The target is a DUF6664 domain-containing protein from Eubacteriales.

Target sequence: MKNDLFTDLPQRIEGNYPKLENEMLLELRKKDKDYEQIHEQFYTMEEQYPFIMEVIEGKGPVALTEEEHAILREYLALYRKMDTKEHIHIYFRGHTDALAYLKKTGMV

Starting nanobody, numbered sequentially along the chain: QVQLQESGGGLVQAGGSLRLSCAASGRTEGIDAMGWFRQAPGKEREFVAAIRWYTRVTKYVDSVKGRFTISRDNSKNTVYLEMNSLKPEDTAVYYCGATLRIPLFLSGAEEFAYWGQGTQVTVSS

A model of the two together, with the target as the first chain:
Amino acid sequence: MKNDLFTDLPQRIEGNYPKLENEMLLELRKKDKDYEQIHEQFYTMEEQYPFIMEVIEGKGPVALTEEEHAILREYLALYRKMDTKEHIHIYFRGHTDALAYLKKTGMV
Amino acid sequence: QVQLQESGGGLVQAGGSLRLSCAASGRTEGIDAMGWFRQAPGKEREFVAAIRWYTRVTKYVDSVKGRFTISRDNSKNTVYLEMNSLKPEDTAVYYCGATLRIPLFLSGAEEFAYWGQGTQVTVSS
């Protein structure tokens, strides 16, 4: 085993986690067709309804109709669905990576 | 891995113009957004401009609106920052950032996982 695995592993993970996360999410995008479909719907909605980005990134205020409110809620629901799949994928990757590590070292 | 390489920095007189480029390489198929941040000596890294990859929606910090333009090249994984009417307060190291996950806020540095080495922009008075 390498020394840094047991003494500074938490610091190494924290320092590299954004890149690790991004790579795991790219993996999810390639493997999960439902996730990819939601991803495409999300960006299609963003392009179709310019008011969404005006609300999020603009200086406001932005008045929304009842229909626009419903559209914004749907947009956020798509984001949340992706977020849930991402968390599940990352969580399982933590378990499978740990098992793969232990097998490689002969501990199981 | 995504690698980012900035270019186009330099020394310019106040009122002048520069064009920064940031070329992305490696696993670029997942890029959702790219942006520019800057850091002056003794200051924290500051958001300058960003662009959503698919929709091309842009965001700028107020101090550069009307002077800077961010754009992307479809055929090259490259973003540009056209900087006009430069002021001494624009002097900083300019960093390119990229993310493979969907950013909710384009202006948040925490949304970006990959960073270039930076390019110096110096505006003399």

All structures and binding effects here are computed rather than measured, so they may be mistaken.

## Round 1: Position 103

The CDR3 change p.Pro103Val is predicted to bind better and becomes the parent sequence. Both proline and valine only graze target Tyr43, so the benefit may be indirect. Binder Leu104 now reaches target Phe42 and Tyr75, and binder Phe105 meets target Glu57, although binder Glu29 leaves target Leu26. Removing proline's ring may let the loop settle more snugly.

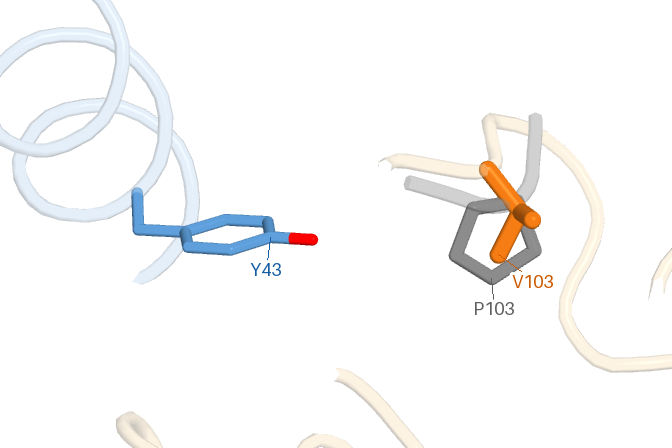
p.Pro103Val beside target Tyr43, with the old side chain gray, the new one orange and target residues blue. Dashes in these pictures mark polar contacts in a single prediction; the text counts only contacts that most of the models share.

## Round 2: Positions 32 and 113

With p.Asp32Phe/p.Ala113Tyr, the design falls far behind in the prediction, and the parent stays. No reliable binding pose emerges. In the parent, CDR1 Asp32 hydrogen-bonds to target His39 and Tyr43, which a phenylalanine side chain cannot do. CDR3 Ala113 rests against target Pro18 and Asn22, where tyrosine may be too bulky. Either change could be responsible.

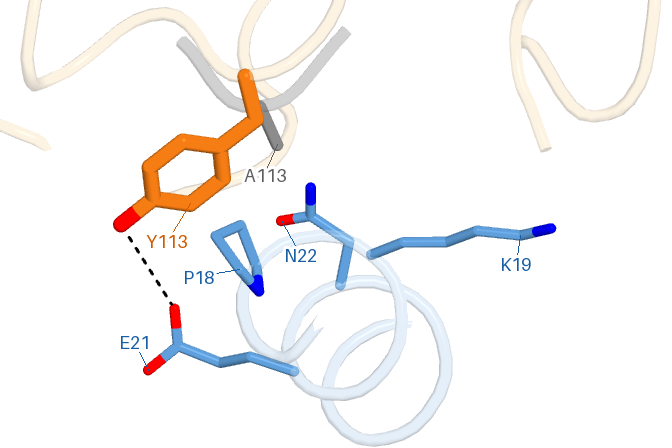
p.Ala113Tyr with target Pro18, Lys19, Glu21 and Asn22.

## Round 3: Position 27

Predicted binding is essentially unchanged by p.Arg27Lys in CDR1, so it is not kept. Arginine forms a salt bridge with target Glu23, while lysine finds no lasting partner. That bridge seems to contribute little.

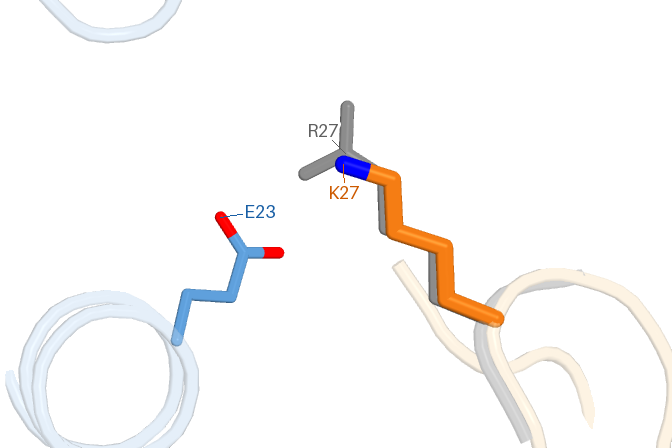
p.Arg27Lys near target Glu23.

## Round 4: Positions 101 and 102

The CDR3 pair p.Arg101Lys/p.Ile102Leu is expected to enhance affinity, and both changes enter the parent sequence. Lys101 gives up arginine's salt bridge to target Glu86 but keeps the one to Glu21. It lies along Glu21, Asn22 and Leu25, adding a backbone hydrogen bond to Asn22.

Leu102 retains isoleucine's contacts with target His39, Phe42, Tyr79 and Met82 and also touches Tyr43. Both changes preserve the chemistry while altering shape, which may improve the fit, but their contributions cannot be separated.

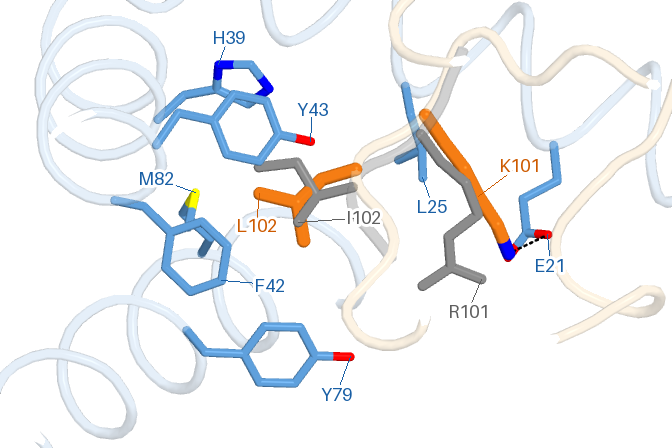
p.Arg101Lys/p.Ile102Leu among target Glu21, Leu25, His39, Phe42, Tyr43, Tyr79 and Met82.

## Round 5: Positions 30 and 105

The design carrying p.Gly30Arg/p.Phe105Met is predicted to bind worse and is set aside. In CDR1, glycine only brushes target Leu26 and Arg29. Arginine presses against both and adds a salt bridge to Glu36, but brings its positive charge close to Arg29. In CDR3, Met105 keeps phenylalanine's contact with target Glu57 and loses Ile56. Repulsion or poorer hydrophobic packing could outweigh the new contacts.

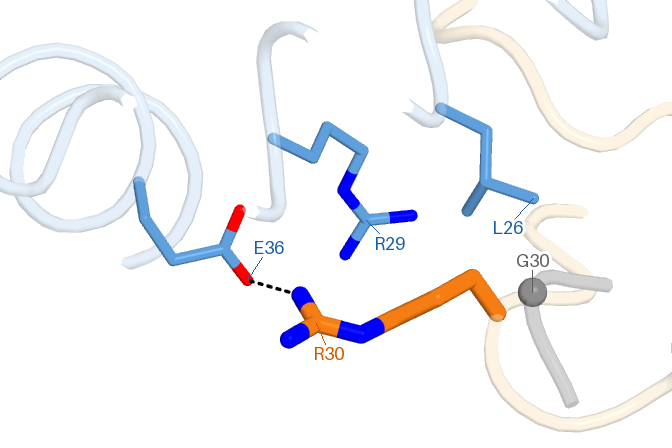
p.Gly30Arg with target Leu26, Arg29 and Glu36.

## Round 6: Positions 52 and 58

In CDR2, p.Arg52His/p.Thr58Ile is expected to reduce affinity, so the parent stands. Arg52 hydrogen-bonds to target Tyr43 and forms a salt bridge with Glu46. The shorter, usually neutral histidine still leans on Tyr43, but its only polar link is a hydrogen bond to Glu46. Ile58 loses threonine's faint touch on target Met53, and binder Leu102 and Leu104 shed some packing. The missing salt bridge is one plausible cause.

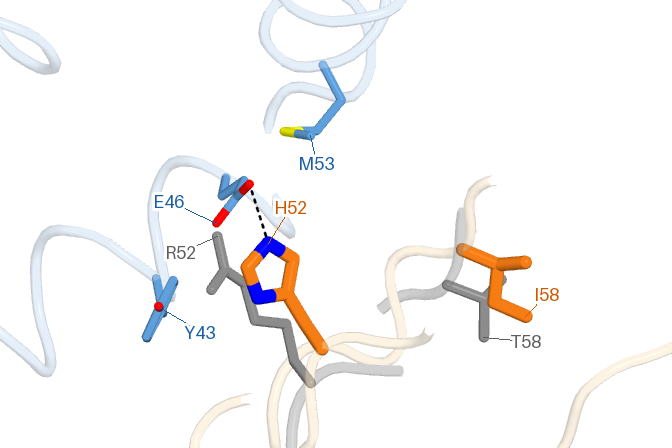
p.Arg52His/p.Thr58Ile near target Tyr43, Glu46 and Met53.

## Round 7: Positions 29 and 54

The combination p.Glu29Asp/p.Tyr54Lys comes out ahead in the prediction and is carried forward. In CDR1, Asp29 keeps the salt bridge to target Lys30 with a shorter side chain, and neighboring Gly30 gains a backbone hydrogen bond to target Arg29. In CDR2, Tyr54 has no stable partner, whereas lysine pairs with target Glu40. A positive charge suits this acidic helix, though the gain could come from either loop.

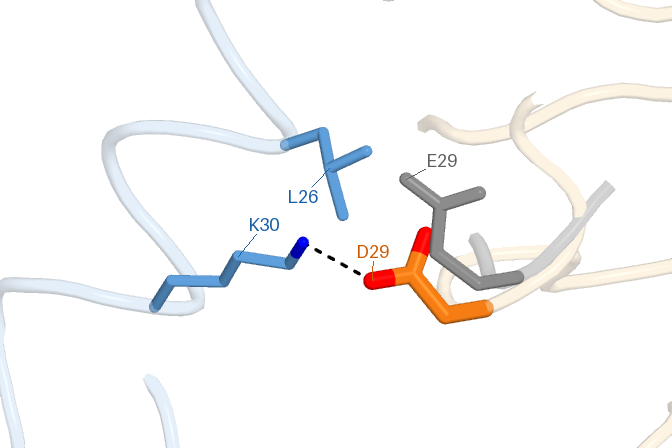
p.Glu29Asp beside target Leu26 and Lys30.

## Round 8: Positions 32 and 99

Modelled binding is far worse with p.Asp32Ile/p.Thr99Ile, and neither change is kept. Ile32 still touches target Tyr43 but loses aspartate's hydrogen bonds to His39 and Tyr43 and its salt bridge to Arg29. In CDR3, Ile99 cannot replace threonine's hydrogen bond to target Asn22. Binder Asp29 and Gly30 lose their links too. New packing elsewhere apparently cannot make up for this polar network.

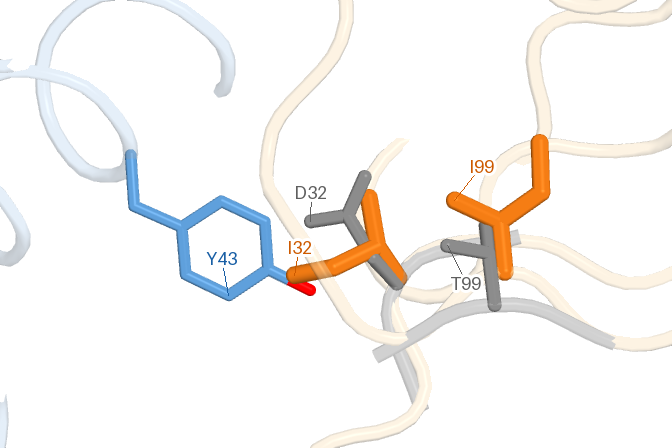
p.Asp32Ile/p.Thr99Ile with target Tyr43, the old binder overlaid on the new pose.

## Round 9: Positions 27 and 55

The prediction for p.Arg27Ser/p.Thr55Val is about level with the parent, which remains in place. Ser27 loses arginine's contact with target Leu26 but also removes a positive charge near Lys30. In CDR2, valine sits against target Tyr43 and Glu47 just as the similarly shaped threonine does. Binder Lys54 loses its bridge to target Glu40, so that pairing may be dispensable, or offset here by other shifts.

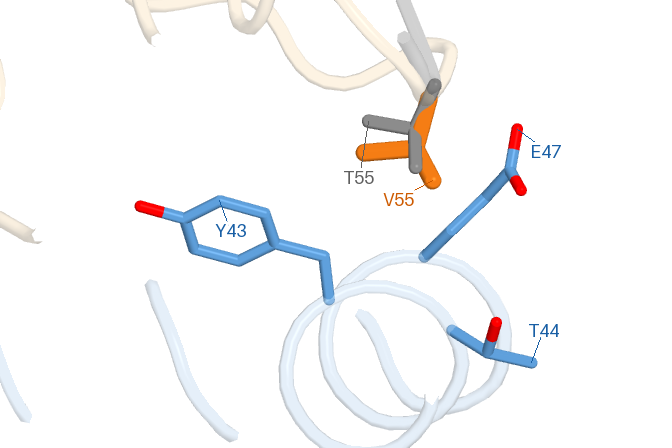
p.Thr55Val against target Tyr43, Thr44 and Glu47.

## Round 10: Position 106

On its own, p.Leu106Glu in CDR3 is expected to reduce affinity sharply, and it is dropped. Leu106 makes a backbone hydrogen bond to target Glu57, while glutamate holds no steady contact. Repulsion between the two acids may displace the loop. The disturbance spreads, with binder Gly30, Asp32 and Arg52 all losing hydrogen bonds.

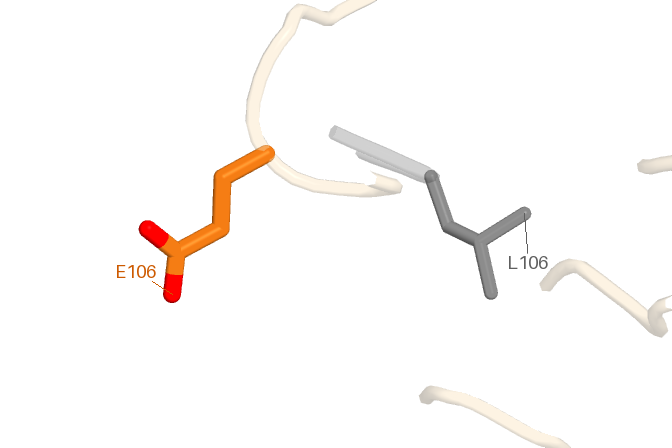
p.Leu106Glu, with the old binder overlaid on the new pose and no target residue close enough to draw.

## Round 11: Position 100

The change p.Leu100Pro in CDR3 lands far behind the parent in the prediction and goes no further. Proline still contacts target Asn22, but leucine's backbone hydrogen bond to it disappears, as does the bond from binder Thr99. Proline has no backbone NH and restricts the chain's shape, either of which could explain the loss.

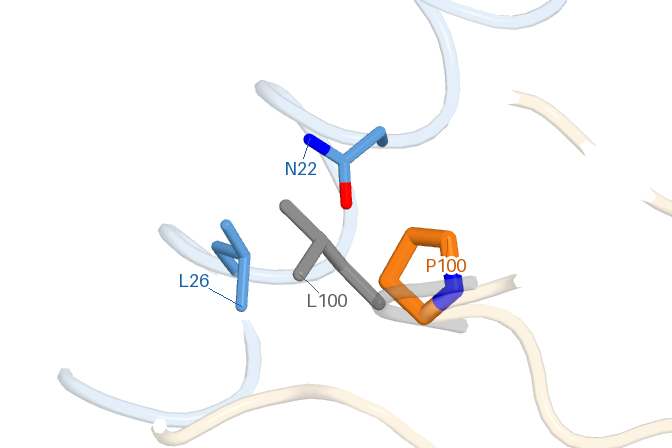
p.Leu100Pro next to target Asn22 and Leu26.

## Round 12: Positions 52 and 57

With p.Arg52Val/p.Val57Leu in CDR2, the nanobody is predicted to bind worse, so the parent is retained. Val52 touches target Tyr43 but offers neither the hydrogen bond to it nor the salt bridge to Glu46. Leu57 contacts target Glu46 in place of Glu47 and Met53. As in round 6, the result suggests a role for Arg52, though a second change again clouds the reading.

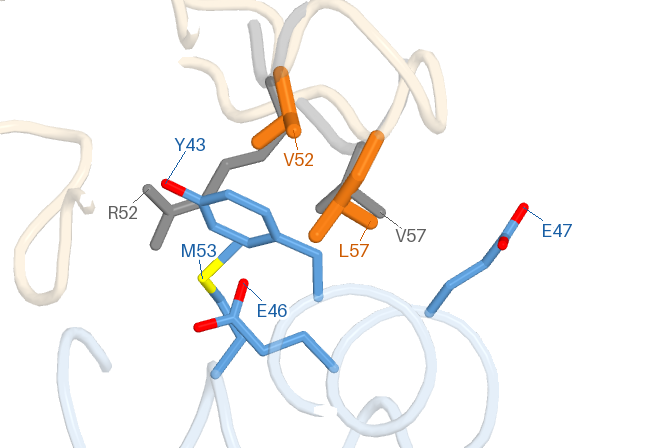
p.Arg52Val/p.Val57Leu with target Tyr43, Glu46, Glu47 and Met53.

## Round 13: Position 101

Introducing p.Lys101Ser is expected to reduce affinity, and lysine stays. Serine keeps the backbone bond to target Asn22, adds a side-chain hydrogen bond to it and still touches Leu25. However, it loses both the packing and the salt bridge with Glu21. This position seems to favor a long, positive side chain.

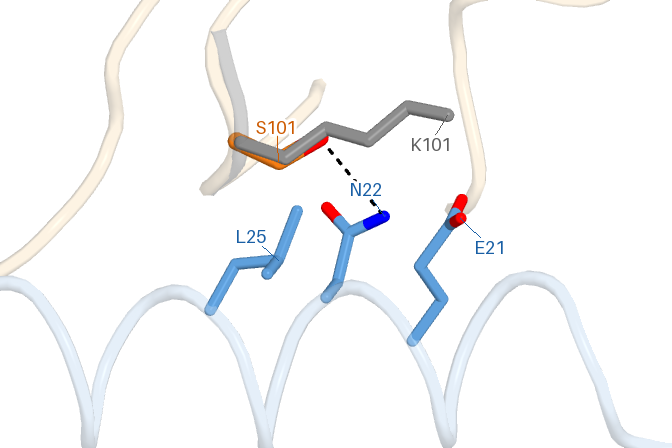
p.Lys101Ser beside target Glu21, Asn22 and Leu25.

## Round 14: Positions 27 and 32

The CDR1 pair p.Arg27His/p.Asp32Tyr comes out behind in the prediction and is discarded. His27 loses arginine's contact with target Leu26. Tyr32 finds hydrogen bonds to target Tyr43 and Glu46 but gives up Arg29 and His39, while binder Asp29 and Gly30 lose their links. Since earlier changes at 27 matter little, removing Asp32 is the likelier cause.

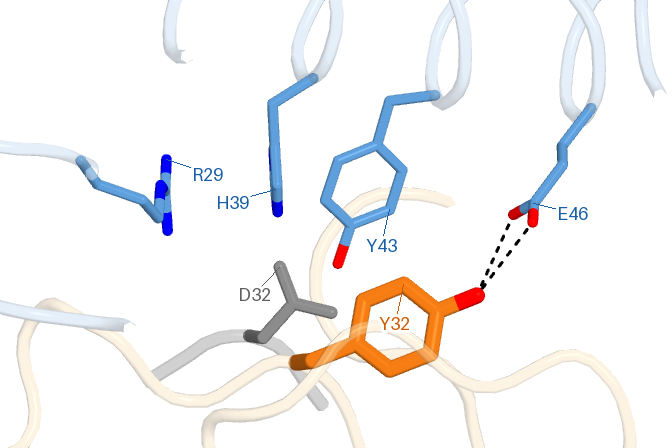
p.Asp32Tyr among target Arg29, His39, Tyr43 and Glu46.

## Round 15: Positions 104 and 113

Predicted binding is much worse for p.Leu104Asn/p.Ala113Trp in CDR3, leaving the parent unchanged. The complex has no dependable pose. Leu104 normally nestles against target Ile56, Tyr75 and Tyr79, a hydrophobic patch ill suited to asparagine. Tryptophan may crowd target Pro18 and Lys19, where alanine fits. Round 2 also loses its pose with a large ring at 113, but neither round isolates that change.

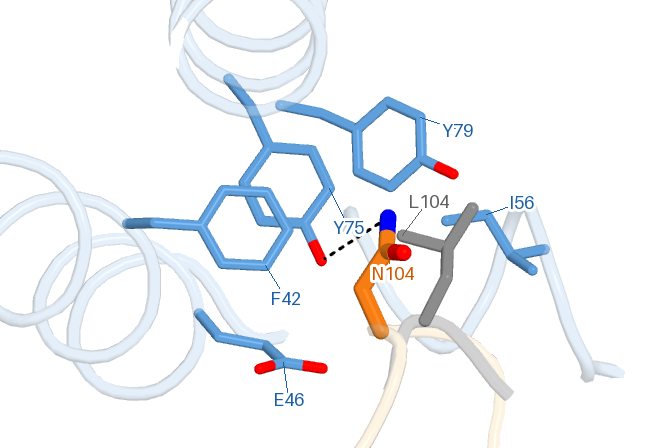
p.Leu104Asn with target Phe42, Glu46, Ile56, Tyr75 and Tyr79.

## Round 16: Position 99

The single change p.Thr99His is predicted to bind worse and is not adopted. Threonine hydrogen-bonds to target Asn22, which histidine only skims. Being polar is apparently not enough here, and the small hydroxyl-bearing side chain probably has the better geometry.

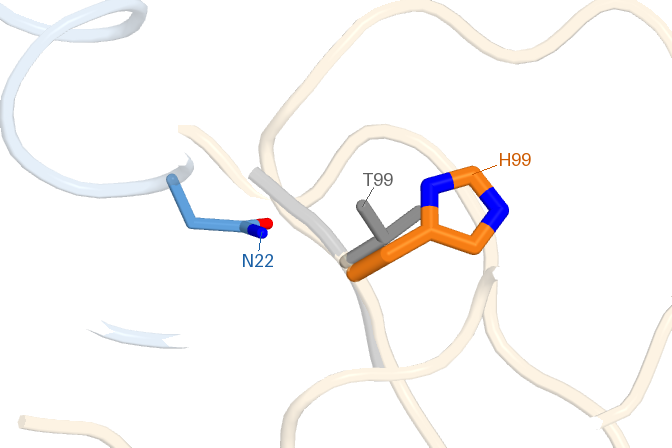
p.Thr99His near target Asn22.

## Round 17: Positions 27 and 102

Expected affinity hardly moves with p.Arg27Asn/p.Leu102Met, so the parent holds. Asn27 only grazes target Leu26 and removes the positive charge near Lys30. Met102 matches leucine's contacts with target His39, Phe42, Tyr79 and Met82, suggesting that this pocket accepts more than one hydrophobic shape.

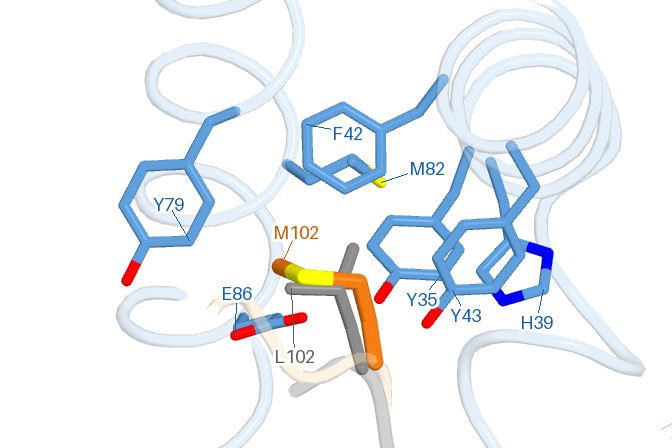
p.Leu102Met among target Tyr35, His39, Phe42, Tyr43, Tyr79, Met82 and Glu86.

## What this target wants

The best design is the one from round 7, which is predicted to bind far better than the starting nanobody. It carries p.Glu29Asp/p.Tyr54Lys/p.Arg101Lys/p.Ile102Leu/p.Pro103Val.

Final sequence: QVQLQESGGGLVQAGGSLRLSCAASGRTDGIDAMGWFRQAPGKEREFVAAIRWKTRVTKYVDSVKGRFTISRDNSKNTVYLEMNSLKPEDTAVYYCGATLKLVLFLSGAEEFAYWGQGTQVTVSS

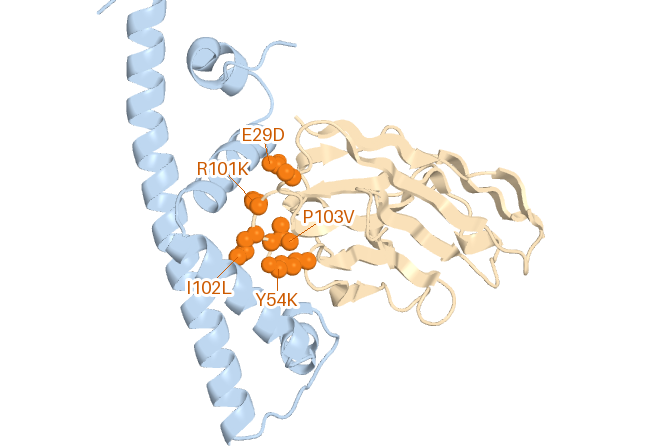
The final complex, with the target pale blue, the binder pale orange and side chains that differ from the start as orange spheres.

The predictions favor a CDR3 that combines hydrophobic packing with polar anchors. Leucine or methionine at 102 fills the pocket around target Phe42, Tyr79 and Met82, valine is preferred to proline at 103, and Leu104 and Phe105 cover target Ile56. Thr99 and the Leu100 backbone hold target Asn22, Lys101 pairs with Glu21, and the Leu106 backbone bonds to Glu57.

In the other loops, the favored designs match the target's charges. Binder Asp29 and Asp32 face target Lys30 and Arg29, with Asp32 also bonding to His39 and Tyr43. Binder Arg52 and, less certainly, Lys54 face target Glu46 and Glu40. Position 27 appears tolerant, and 55 seems to accept threonine or valine.

The clearest things the predictions argue against are proline at 100, glutamate at 106, histidine at 99 and serine at 101. On the weaker evidence of paired changes, they also discourage replacing Asp32 or Arg52, making 104 polar, or putting a large aromatic side chain at 113.